Q: What is the target, and where does the binder sit?

A: It is a DUF982 domain-containing protein from an unclassified Mesorhizobium, possibly just one domain of it. The binder, a nanobody, sits on a mostly helical surface. All structures and outcomes here are computed predictions, with no experimental check.

Q: The target sequence is: MSIMWWNGRVPVRGDRVGIIEMVGDVQKASQKLLGWNLGGPRWAQAVQACMEALEGRITPDEARDAFREAAAEQGMYLPNLAVSPQVTLQ

The starting nanobody is: QVQLQESGGGLVQAGGSLRLSCAASGNTSSIYVEGWYRQAPGKEREFVAGILIGYLFYADSVKGRFTISRDNAKNTVYLQMNSLKPEDTAVYYCAAYDVGRREDYWGQGTQVTVSS

In silico complex, binder last:
Amino acid sequence: MSIMWWNGRVPVRGDRVGIIEMVGDVQKASQKLLGWNLGGPRWAQAVQACMEALEGRITPDEARDAFREAAAEQGMYLPNLAVSPQVTLQ
Amino acid sequence: QVQLQESGGGLVQAGGSLRLSCAASGNTSSIYVEGWYRQAPGKEREFVAGILIGYLFYADSVKGRFTISRDNAKNTVYLQMNSLKPEDTAVYYCAAYDVGRREDYWGQGTQVTVSS
């Protein structure tokens, strides 16, 4: 199973209190989603996006965006750990 | 509508094995997510293993010991549980998510008890 990396990382609460996970690929996102509460609208969109990315119909970055929304819906997203606005490299 | 029927739970000694089955009936054409979850007394339900359109996922605590599989002809999902530990004691639920209907379905649960 080839890892489908996306750009950047999505910081979420880990499986134990105080643990932070930096989710960087479609497969890890799918695992996290399956461990959260089923059935929310953003969760459903993220599951669909991860399925479509695994099948090659959308990009991993599109799945990342949907996963971030699901993490926020579930109270799992840690936006203060997300990358700050980009400083242009040059 | 989808109905899920679990079987295969029971009492087993540590180090032993059990195989759980989850037979699905009804209109399963939009079922893209199938899996096993467990809940021990006083704890929240936790993910054990799942299938997302043929891709298999496991909780870290069961990797290498549990195997999820599917028999398409029988419309049945299995959980083979090897090297069982007392901490695997829980009620095990099978679940499915129907993408077309946006509905989750759950079995009634089957008790797995691992004695030391």
């Amino acid at each position: 199973m080839s890892i489908m990396w996306w750009n950047g990382r999505v910081p979420v609460r880990g499986d134990r209190v105080g643990i932070i996970e930096m989710v960087g690929d479609v497969q890890k996102a799918s695992q996290k989603l399956l461990g959260w509460n089923l059935g929310g609208p953003r969760w459903a969109q993220a599951v669909q996006a991860c399925m479509e990315a695994l099948e090659g119909r959308i990009t991993p970055d599109e799945a990342r965006d949907a996963f971030r929304e699901a993490a926020a819906e579930q109270g799992m997203y840690l936006p203060n750990l997300a990358v700050s606005p980009q400083v242009t490299l040059q | 509508q989808v109905q899920l029927q679990e079987s295969g739970g029971g009492l087993v000694q540590a180090g032993g094995s059990l195989r759980l089955s989850c037979a699905a009936s009804g209109n399963t054409s939009s079922i893209y997510v199938e899996g096993w979850y467990r809940q021990a007394p006083g704890k929240e339900r936790e993910f054990v293993a799942g299938i997302l359109i043929g891709y298999l996922f496991y909780a870290d605590s069961v990797k290498g010991r549990f195997t999820i599989s599917r028999d398409n002809a029988k419309n049945t999902v299995y959980l083979q549980m090897n090297s069982l530990k007392p901490e695997d004691t829980a009620v095990y639920y099978c679940a499915a998510y129907d993408v077309g209907r946006r509905e989750d379905y759950w079995g009634q649960g089957t008790q797995v008890t691992v004695s030391s």

Numbering runs sequentially along each chain, without an antibody scheme. Is it true that Y58→F/Y97→N in the binder would leave binding unaffected?

A: No, predicted binding drops sharply. Y58 in CDR2 makes a backbone hydrogen bond to target Q31, and Y97 in CDR3 lies against target W43. The variant finds no reliable placement. Phenylalanine keeps the backbone, so losing the ring at 97 is the likelier cause, though this step cannot separate the edits.

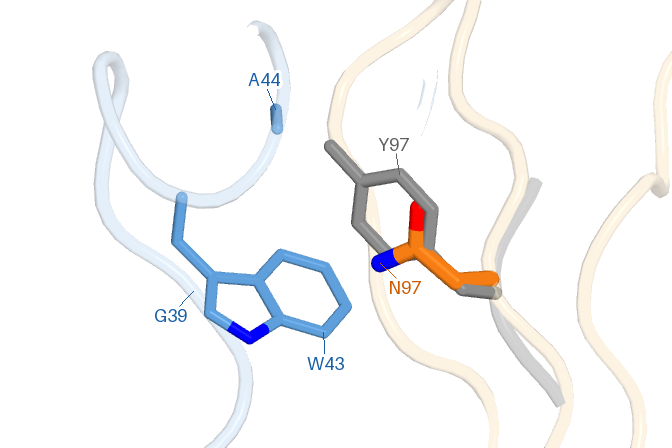
Y97→N near target G39, W43 and A44, with the old side chain gray, the new one orange and target residues blue. Throughout, dashed lines are the polar contacts of just the one model drawn; a bond that most other predictions lack is treated as absent in the text.

Q: Does Y32→G/L52→F/A59→V bind less or more avidly than the running best?

A: Less avidly, by prediction. Y32 in CDR1 and L52 in CDR2 both rest on target M51. Glycine scarcely reaches it, while F52 spreads across target S30, V47, C50, M51 and L54. V59 loses a faint touch on target Q31. The ring's wider reach does not rescue this combination.

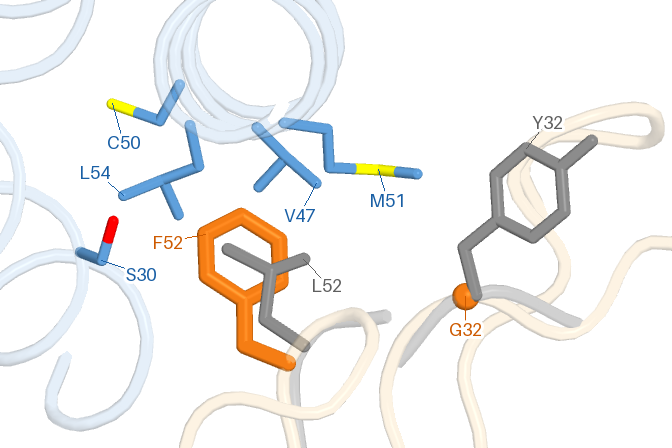
L52→F and Y32→G beside target S30, V47, C50, M51 and L54.

Q: Does Y32→V/I53→L/A59→V make this a weaker binder?

A: Yes, it is predicted to be weaker. V32 lets go of target M51, as does the unedited L52. In CDR2, L53 keeps M51 but loses target E55, and V59 only grazes target Q31. Thinner coverage of the hydrophobic methionine may be the cost.

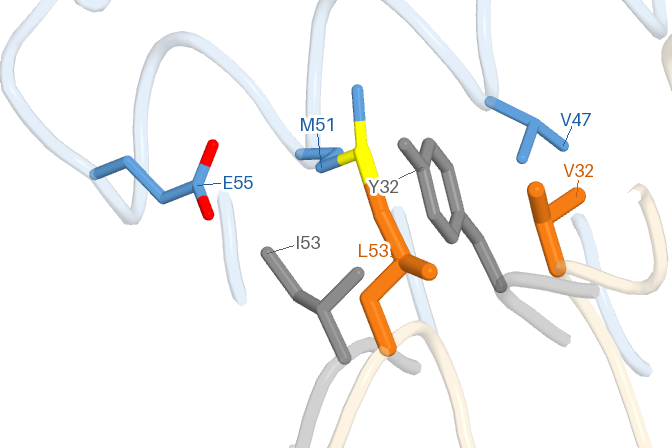
I53→L and Y32→V with target V47, M51 and E55.

Q: Would L52→S/I53→N set this binder back?

A: Yes, modelled binding worsens greatly, and no dependable pose emerges. Both original side chains cover target M51, with I53 also meeting target E55. Two smaller, polar replacements probably bury that methionine poorly.

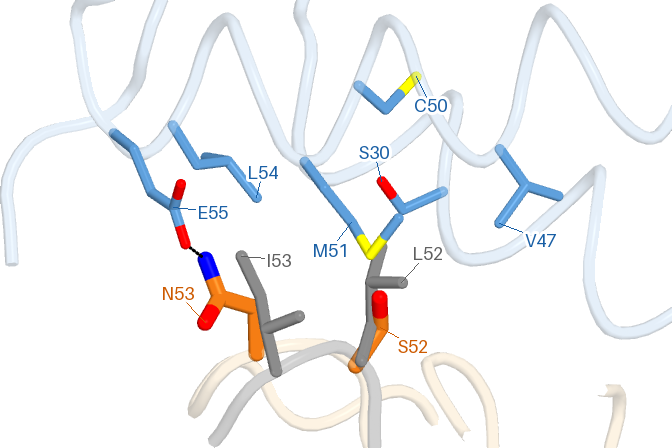
L52→S and I53→N near target V47, M51, L54 and E55.

Q: Is Y32→D/D104→V predicted to bind more strongly?

A: Yes, it appears stronger and becomes the running best. D32 still touches target M51, so that contact needs no ring. In CDR3, V104 meets target L38 as the aspartate does, but a nonpolar side chain plausibly suits leucine better. Binder R102 also gains target P41, although binder K63 nears the like-charged target K28. Neither edit can be credited alone.

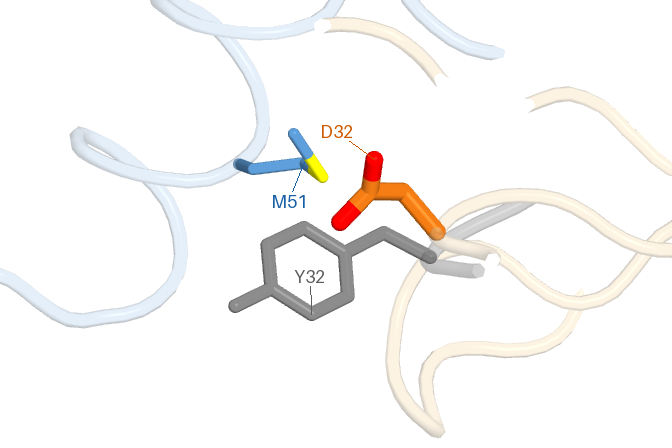
Y32→D next to target M51.

Q: In deciding what to keep, should we expect Y55→E/F57→G to bind worse than the running best?

A: Yes, the prediction is far worse. In CDR2, Y55 lies against target M1, L54 and E55, while F57 covers target Q27, S30, Q31 and L34. With both rings gone, the binder shifts. Its new glutamate moves to Q27 and S30 and hydrogen-bonds to Q31, and glycine just brushes L34. Binder Y37 and Y58 lose their hydrogen bonds, suggesting that the rings help seat the whole interface.

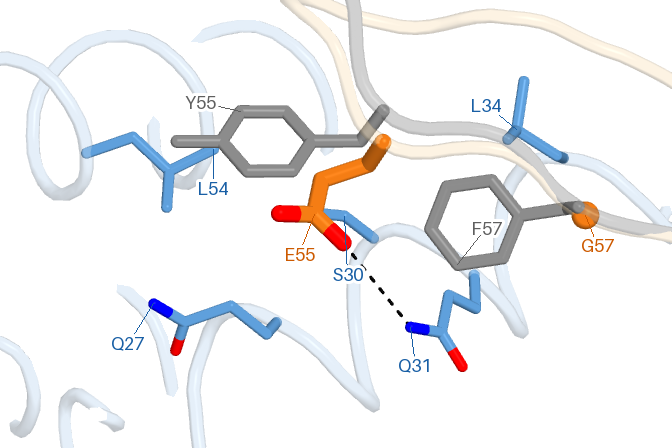
Y55→E and F57→G near target Q27, S30, Q31, L34 and L54, with the old binder laid onto the new pose.

Q: Is it true that L52→S/Y55→N would leave binding unchanged?

A: No, computed binding falls steeply. S52 hardly reaches target M51, and N55 retains only target L54. Binder D32 and I53 come off M51, while V33 and F57 move onto it. Small polar side chains seem unable to hold the original arrangement.

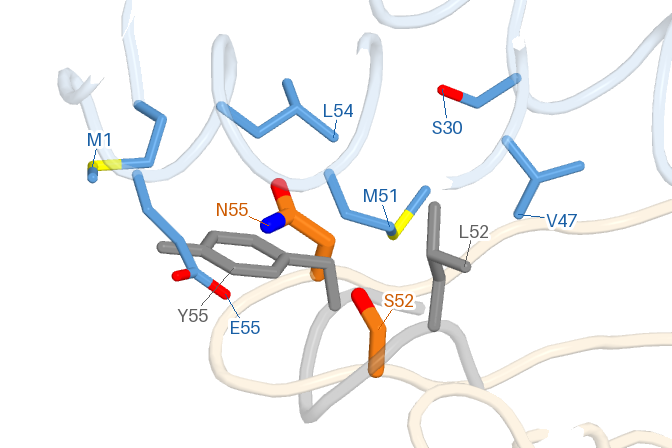
Y55→N and L52→S with target M1, M51, L54 and E55.

Q: Does D32→T/I53→L bind less or more avidly than the running best?

A: Less avidly, in the prediction. T32 loses target M51, L53 keeps it but loses target E55, and binder R102 leaves target P41 and A44. Threonine resembles valine in branching near the backbone, and both miss M51 from position 32, though each comes paired with L53.

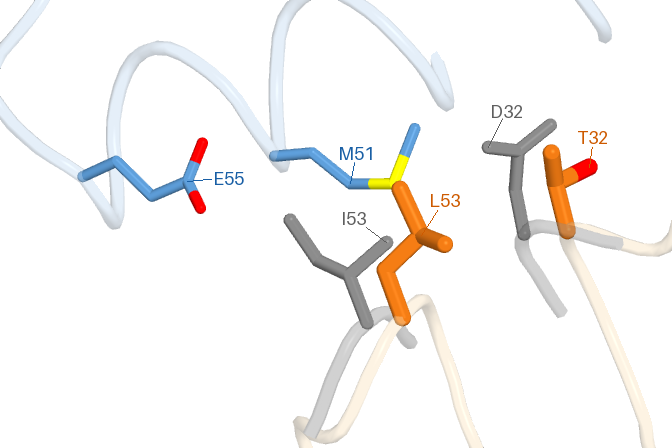
I53→L and D32→T beside target M51 and E55.

Q: Does D32→A/Y97→W/V104→I weaken the binder?

A: Yes, weaker binding is expected. A32 still meets target M51 and I104 still meets target L38. W97 keeps target W43 and trades G39 for A44, which binder R102 loses. The larger ring may crowd this area, but the contacts give no clear explanation.

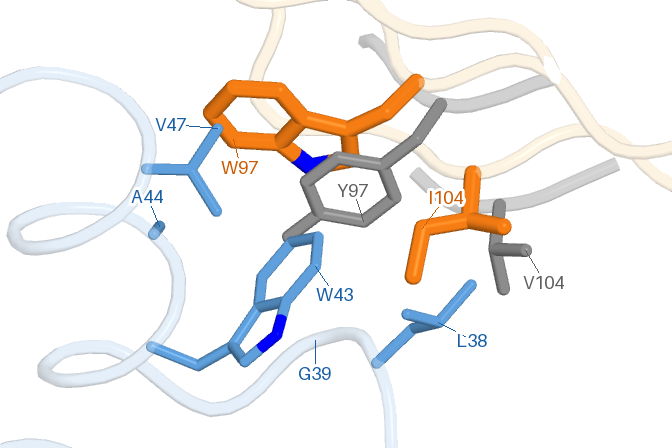
Y97→W and V104→I near target L38, G39, W43, A44 and V47.

Q: Would D32→F/Y55→K be a step backward?

A: Yes, predicted binding is much worse. F32 stays on target M51, but K55 gives up target M1 and E55 and only skims L54. Lysine might seem a natural partner for that glutamate, yet no salt bridge appears, and a flexible chain probably replaces the ring's broad surface poorly.

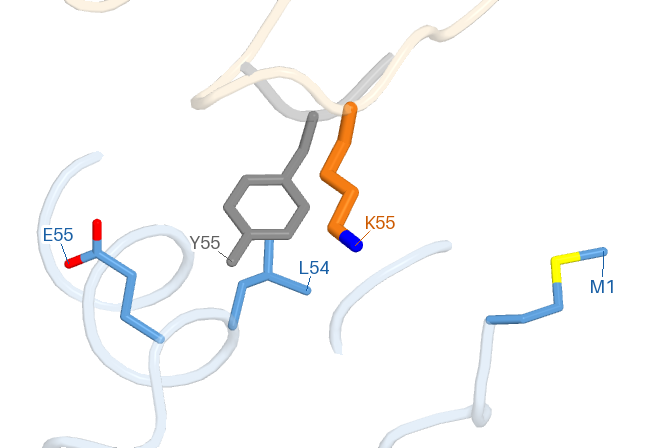
Y55→K with target M1, L54 and E55.

Q: Is S29→F/D32→H/I53→L predicted to bind more strongly?

A: No, it appears comparable, so the running best stands. Position 29 in CDR1 has no lasting target contact either way. H32 keeps target M51, and L53 here holds both M51 and target E55. Preserving those contacts fits the unchanged outcome.

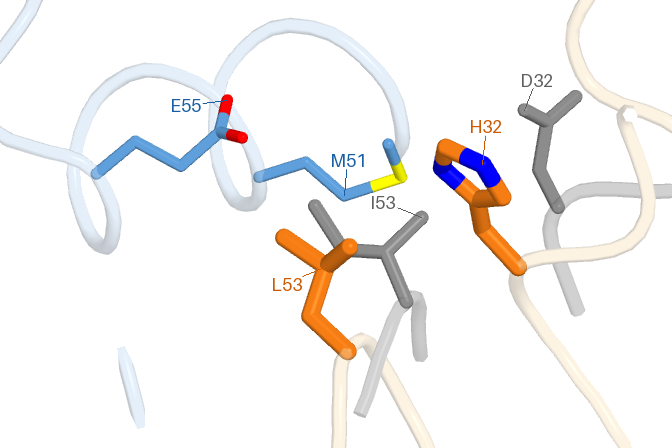
I53→L and D32→H against target M51 and E55.

Q: Should Y55→H/F57→Y/A95→G bind worse than the running best?

A: Yes, it is predicted to. H55 keeps target L54 but loses target M1 and E55. Y57 covers the same residues as phenylalanine, and position 95 in CDR3 stays clear of the target. The smaller ring at 55 is a plausible cause, though the other edits may contribute.

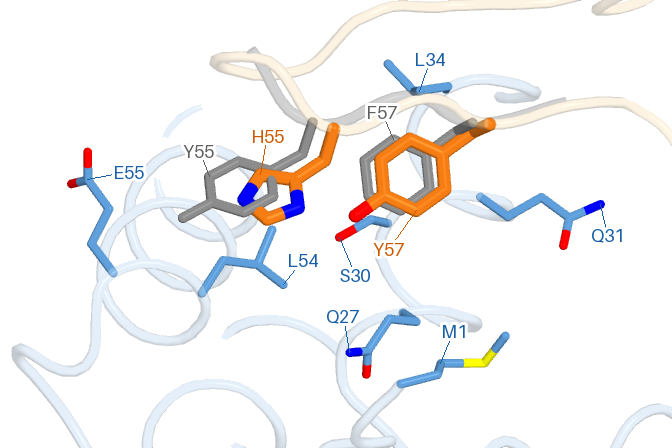
F57→Y and Y55→H near target M1, Q27, S30, Q31, L34, L54 and E55.

Q: Is it true that S29→F/G100→V would leave binding unaffected?

A: Yes, modelled binding is essentially the same, and the edits are not kept. Neither position 29 nor position 100 in CDR3 holds a stable target contact before or after, so the added hydrophobic bulk apparently finds nothing to bury.

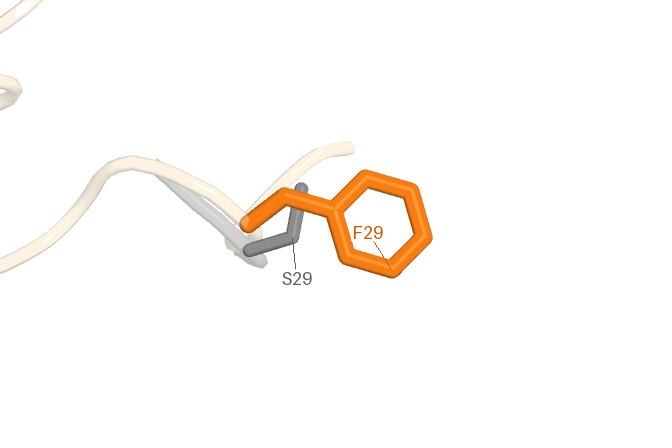
S29→F, with no target residue close enough to be drawn.

Q: Does F57→Y/R102→D bind less or more avidly than the running best?

A: Less avidly, as computed. Y57 again preserves the ring's contacts. In CDR3, the long R102 rests on target P41 and A44, whereas the short aspartate only grazes target G39, G40 and A44. Lost reach could matter, but so could the charge reversal or the added hydroxyl at 57.

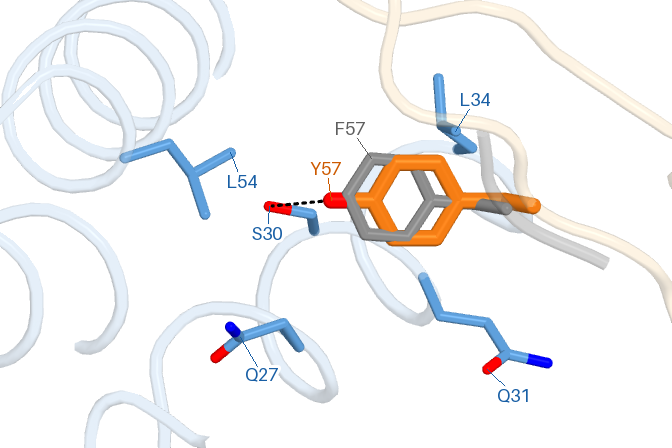
F57→Y beside target Q27, S30, Q31, L34 and L54.

Q: Does L52→I/I53→T make this a weaker binder?

A: No, predicted binding is about level, and the running best stays. I52 keeps target M51 and adds target L34. T53 still touches M51 and hydrogen-bonds to target E55. Some polarity thus seems acceptable at 53, next to the glutamate, when 52 remains hydrophobic.

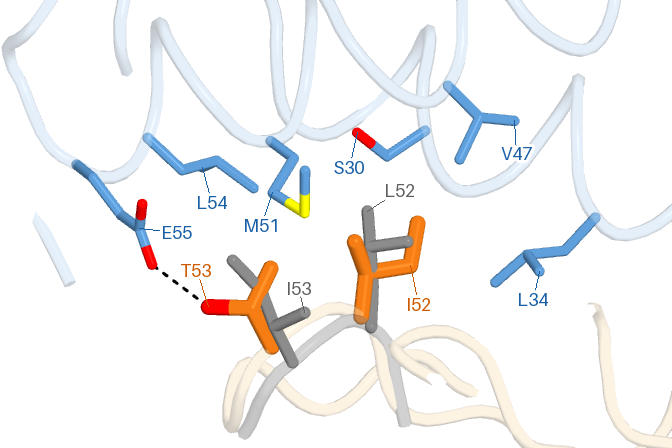
L52→I and I53→T with target L34, M51, L54 and E55.

Q: Would G54→S/V99→T be a step backward?

A: No, it is a predicted step forward and becomes the running best. Position 54 in CDR2 makes no persistent target contact as either residue. In CDR3, V99 rests on target A44 and V47, while T99 just brushes target M51. Binder Y55 gains a hydrogen bond to target E55, although I53 and R102 lose contacts. Serine may steady the loop beside Y55, but the contacts leave the cause uncertain.

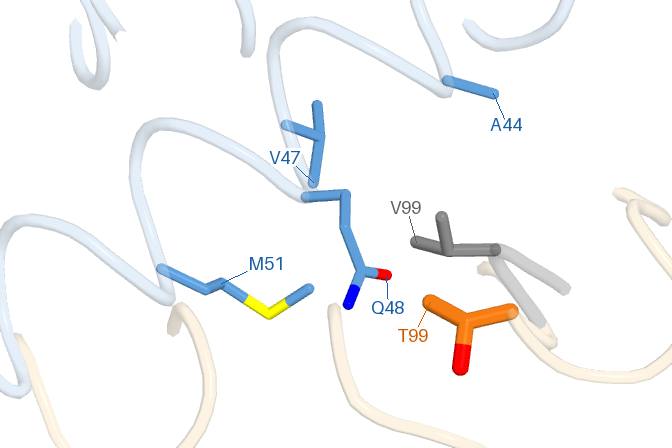
V99→T near target A44, V47, Q48 and M51.

Q: Is L52→I/I53→L/R101→T predicted to bind more strongly?

A: Yes, it appears stronger, and all three edits enter the running best. I52 adds target L34 to M51, and L53 reaches target E55 as well as M51. Position 101 in CDR3 stays off the target, but binder T99 settles onto M51 and R102 regains target A44. Closer packing around the methionine is a reasonable inference. I52 and L53 each also appear in steps without a gain, so the credit belongs to the combination.

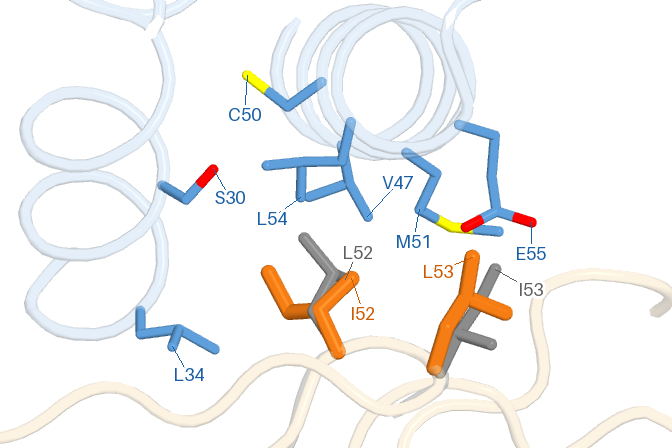
L52→I and I53→L beside target L34, V47, M51, L54 and E55.

Q: Should Y55→M/F57→N bind worse than the running best?

A: Yes, it is expected to bind worse. M55 keeps target L54 and reaches target Q27 and S30, but loses target M1 and E55, along with tyrosine's hydrogen bonds to E55 and the L54 backbone. N57 still touches target S30, Q31 and L34, and hydrogen-bonds to Q27 and the Q31 backbone. These new bonds apparently do not compensate for the rings.

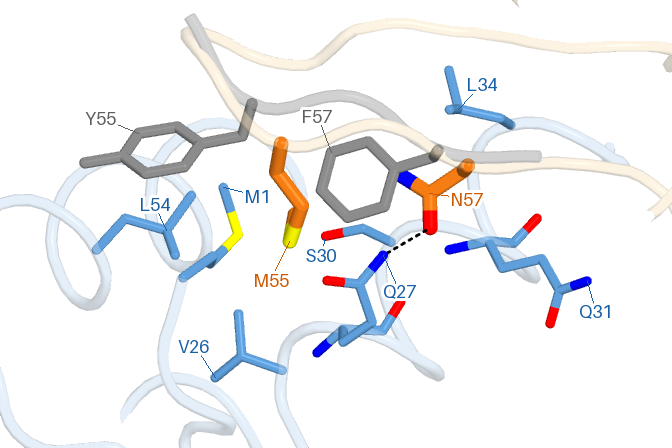
F57→N and Y55→M with target M1, Q27, S30, Q31, L34 and L54.

Q: Which design is best overall?

A: The one carrying Y32→D/L52→I/I53→L/G54→S/V99→T/R101→T/D104→V. It is predicted to bind far better than the start, with a confidently modelled interface.

Its sequence is: QVQLQESGGGLVQAGGSLRLSCAASGNTSSIDVEGWYRQAPGKEREFVAGIILSYLFYADSVKGRFTISRDNAKNTVYLQMNSLKPEDTAVYYCAAYDTGTREVYWGQGTQVTVSS

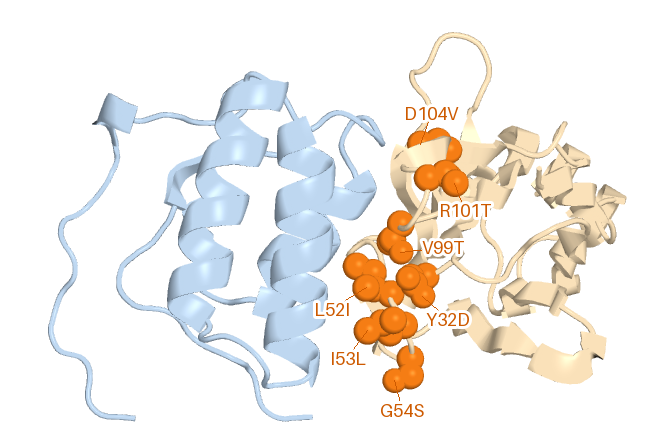
The final complex, with the target pale blue, the binder pale orange and side chains that differ from the start as orange spheres.

Q: What does this target want from a binder?

A: The predictions favor close packing around target M51, supplied by binder D32, I52, L53 and T99. Position 52 suits an aliphatic side chain, while 53 can take leucine, isoleucine or threonine, and 32 needs no ring. They also favor tyrosine at 55, against target M1, L54 and E55, and phenylalanine at 57, across target Q27, S30, Q31 and L34.

Around this core, the favored design sets Y97 against target W43, R102 against target A44 and the nonpolar V104 against target L38. Framework Y37, F47 and W106 together cover target L34, G35 and L38. Binder Y58 bonds through its backbone to target Q31, and binder D60 forms a salt bridge with target K28.

The predictions disfavor replacing Y55, F57 or Y97, and putting serine at 52: every variant doing so fares worse, though always alongside other edits. Bulk added away from the interface, as at 29 and 100, brings no predicted benefit.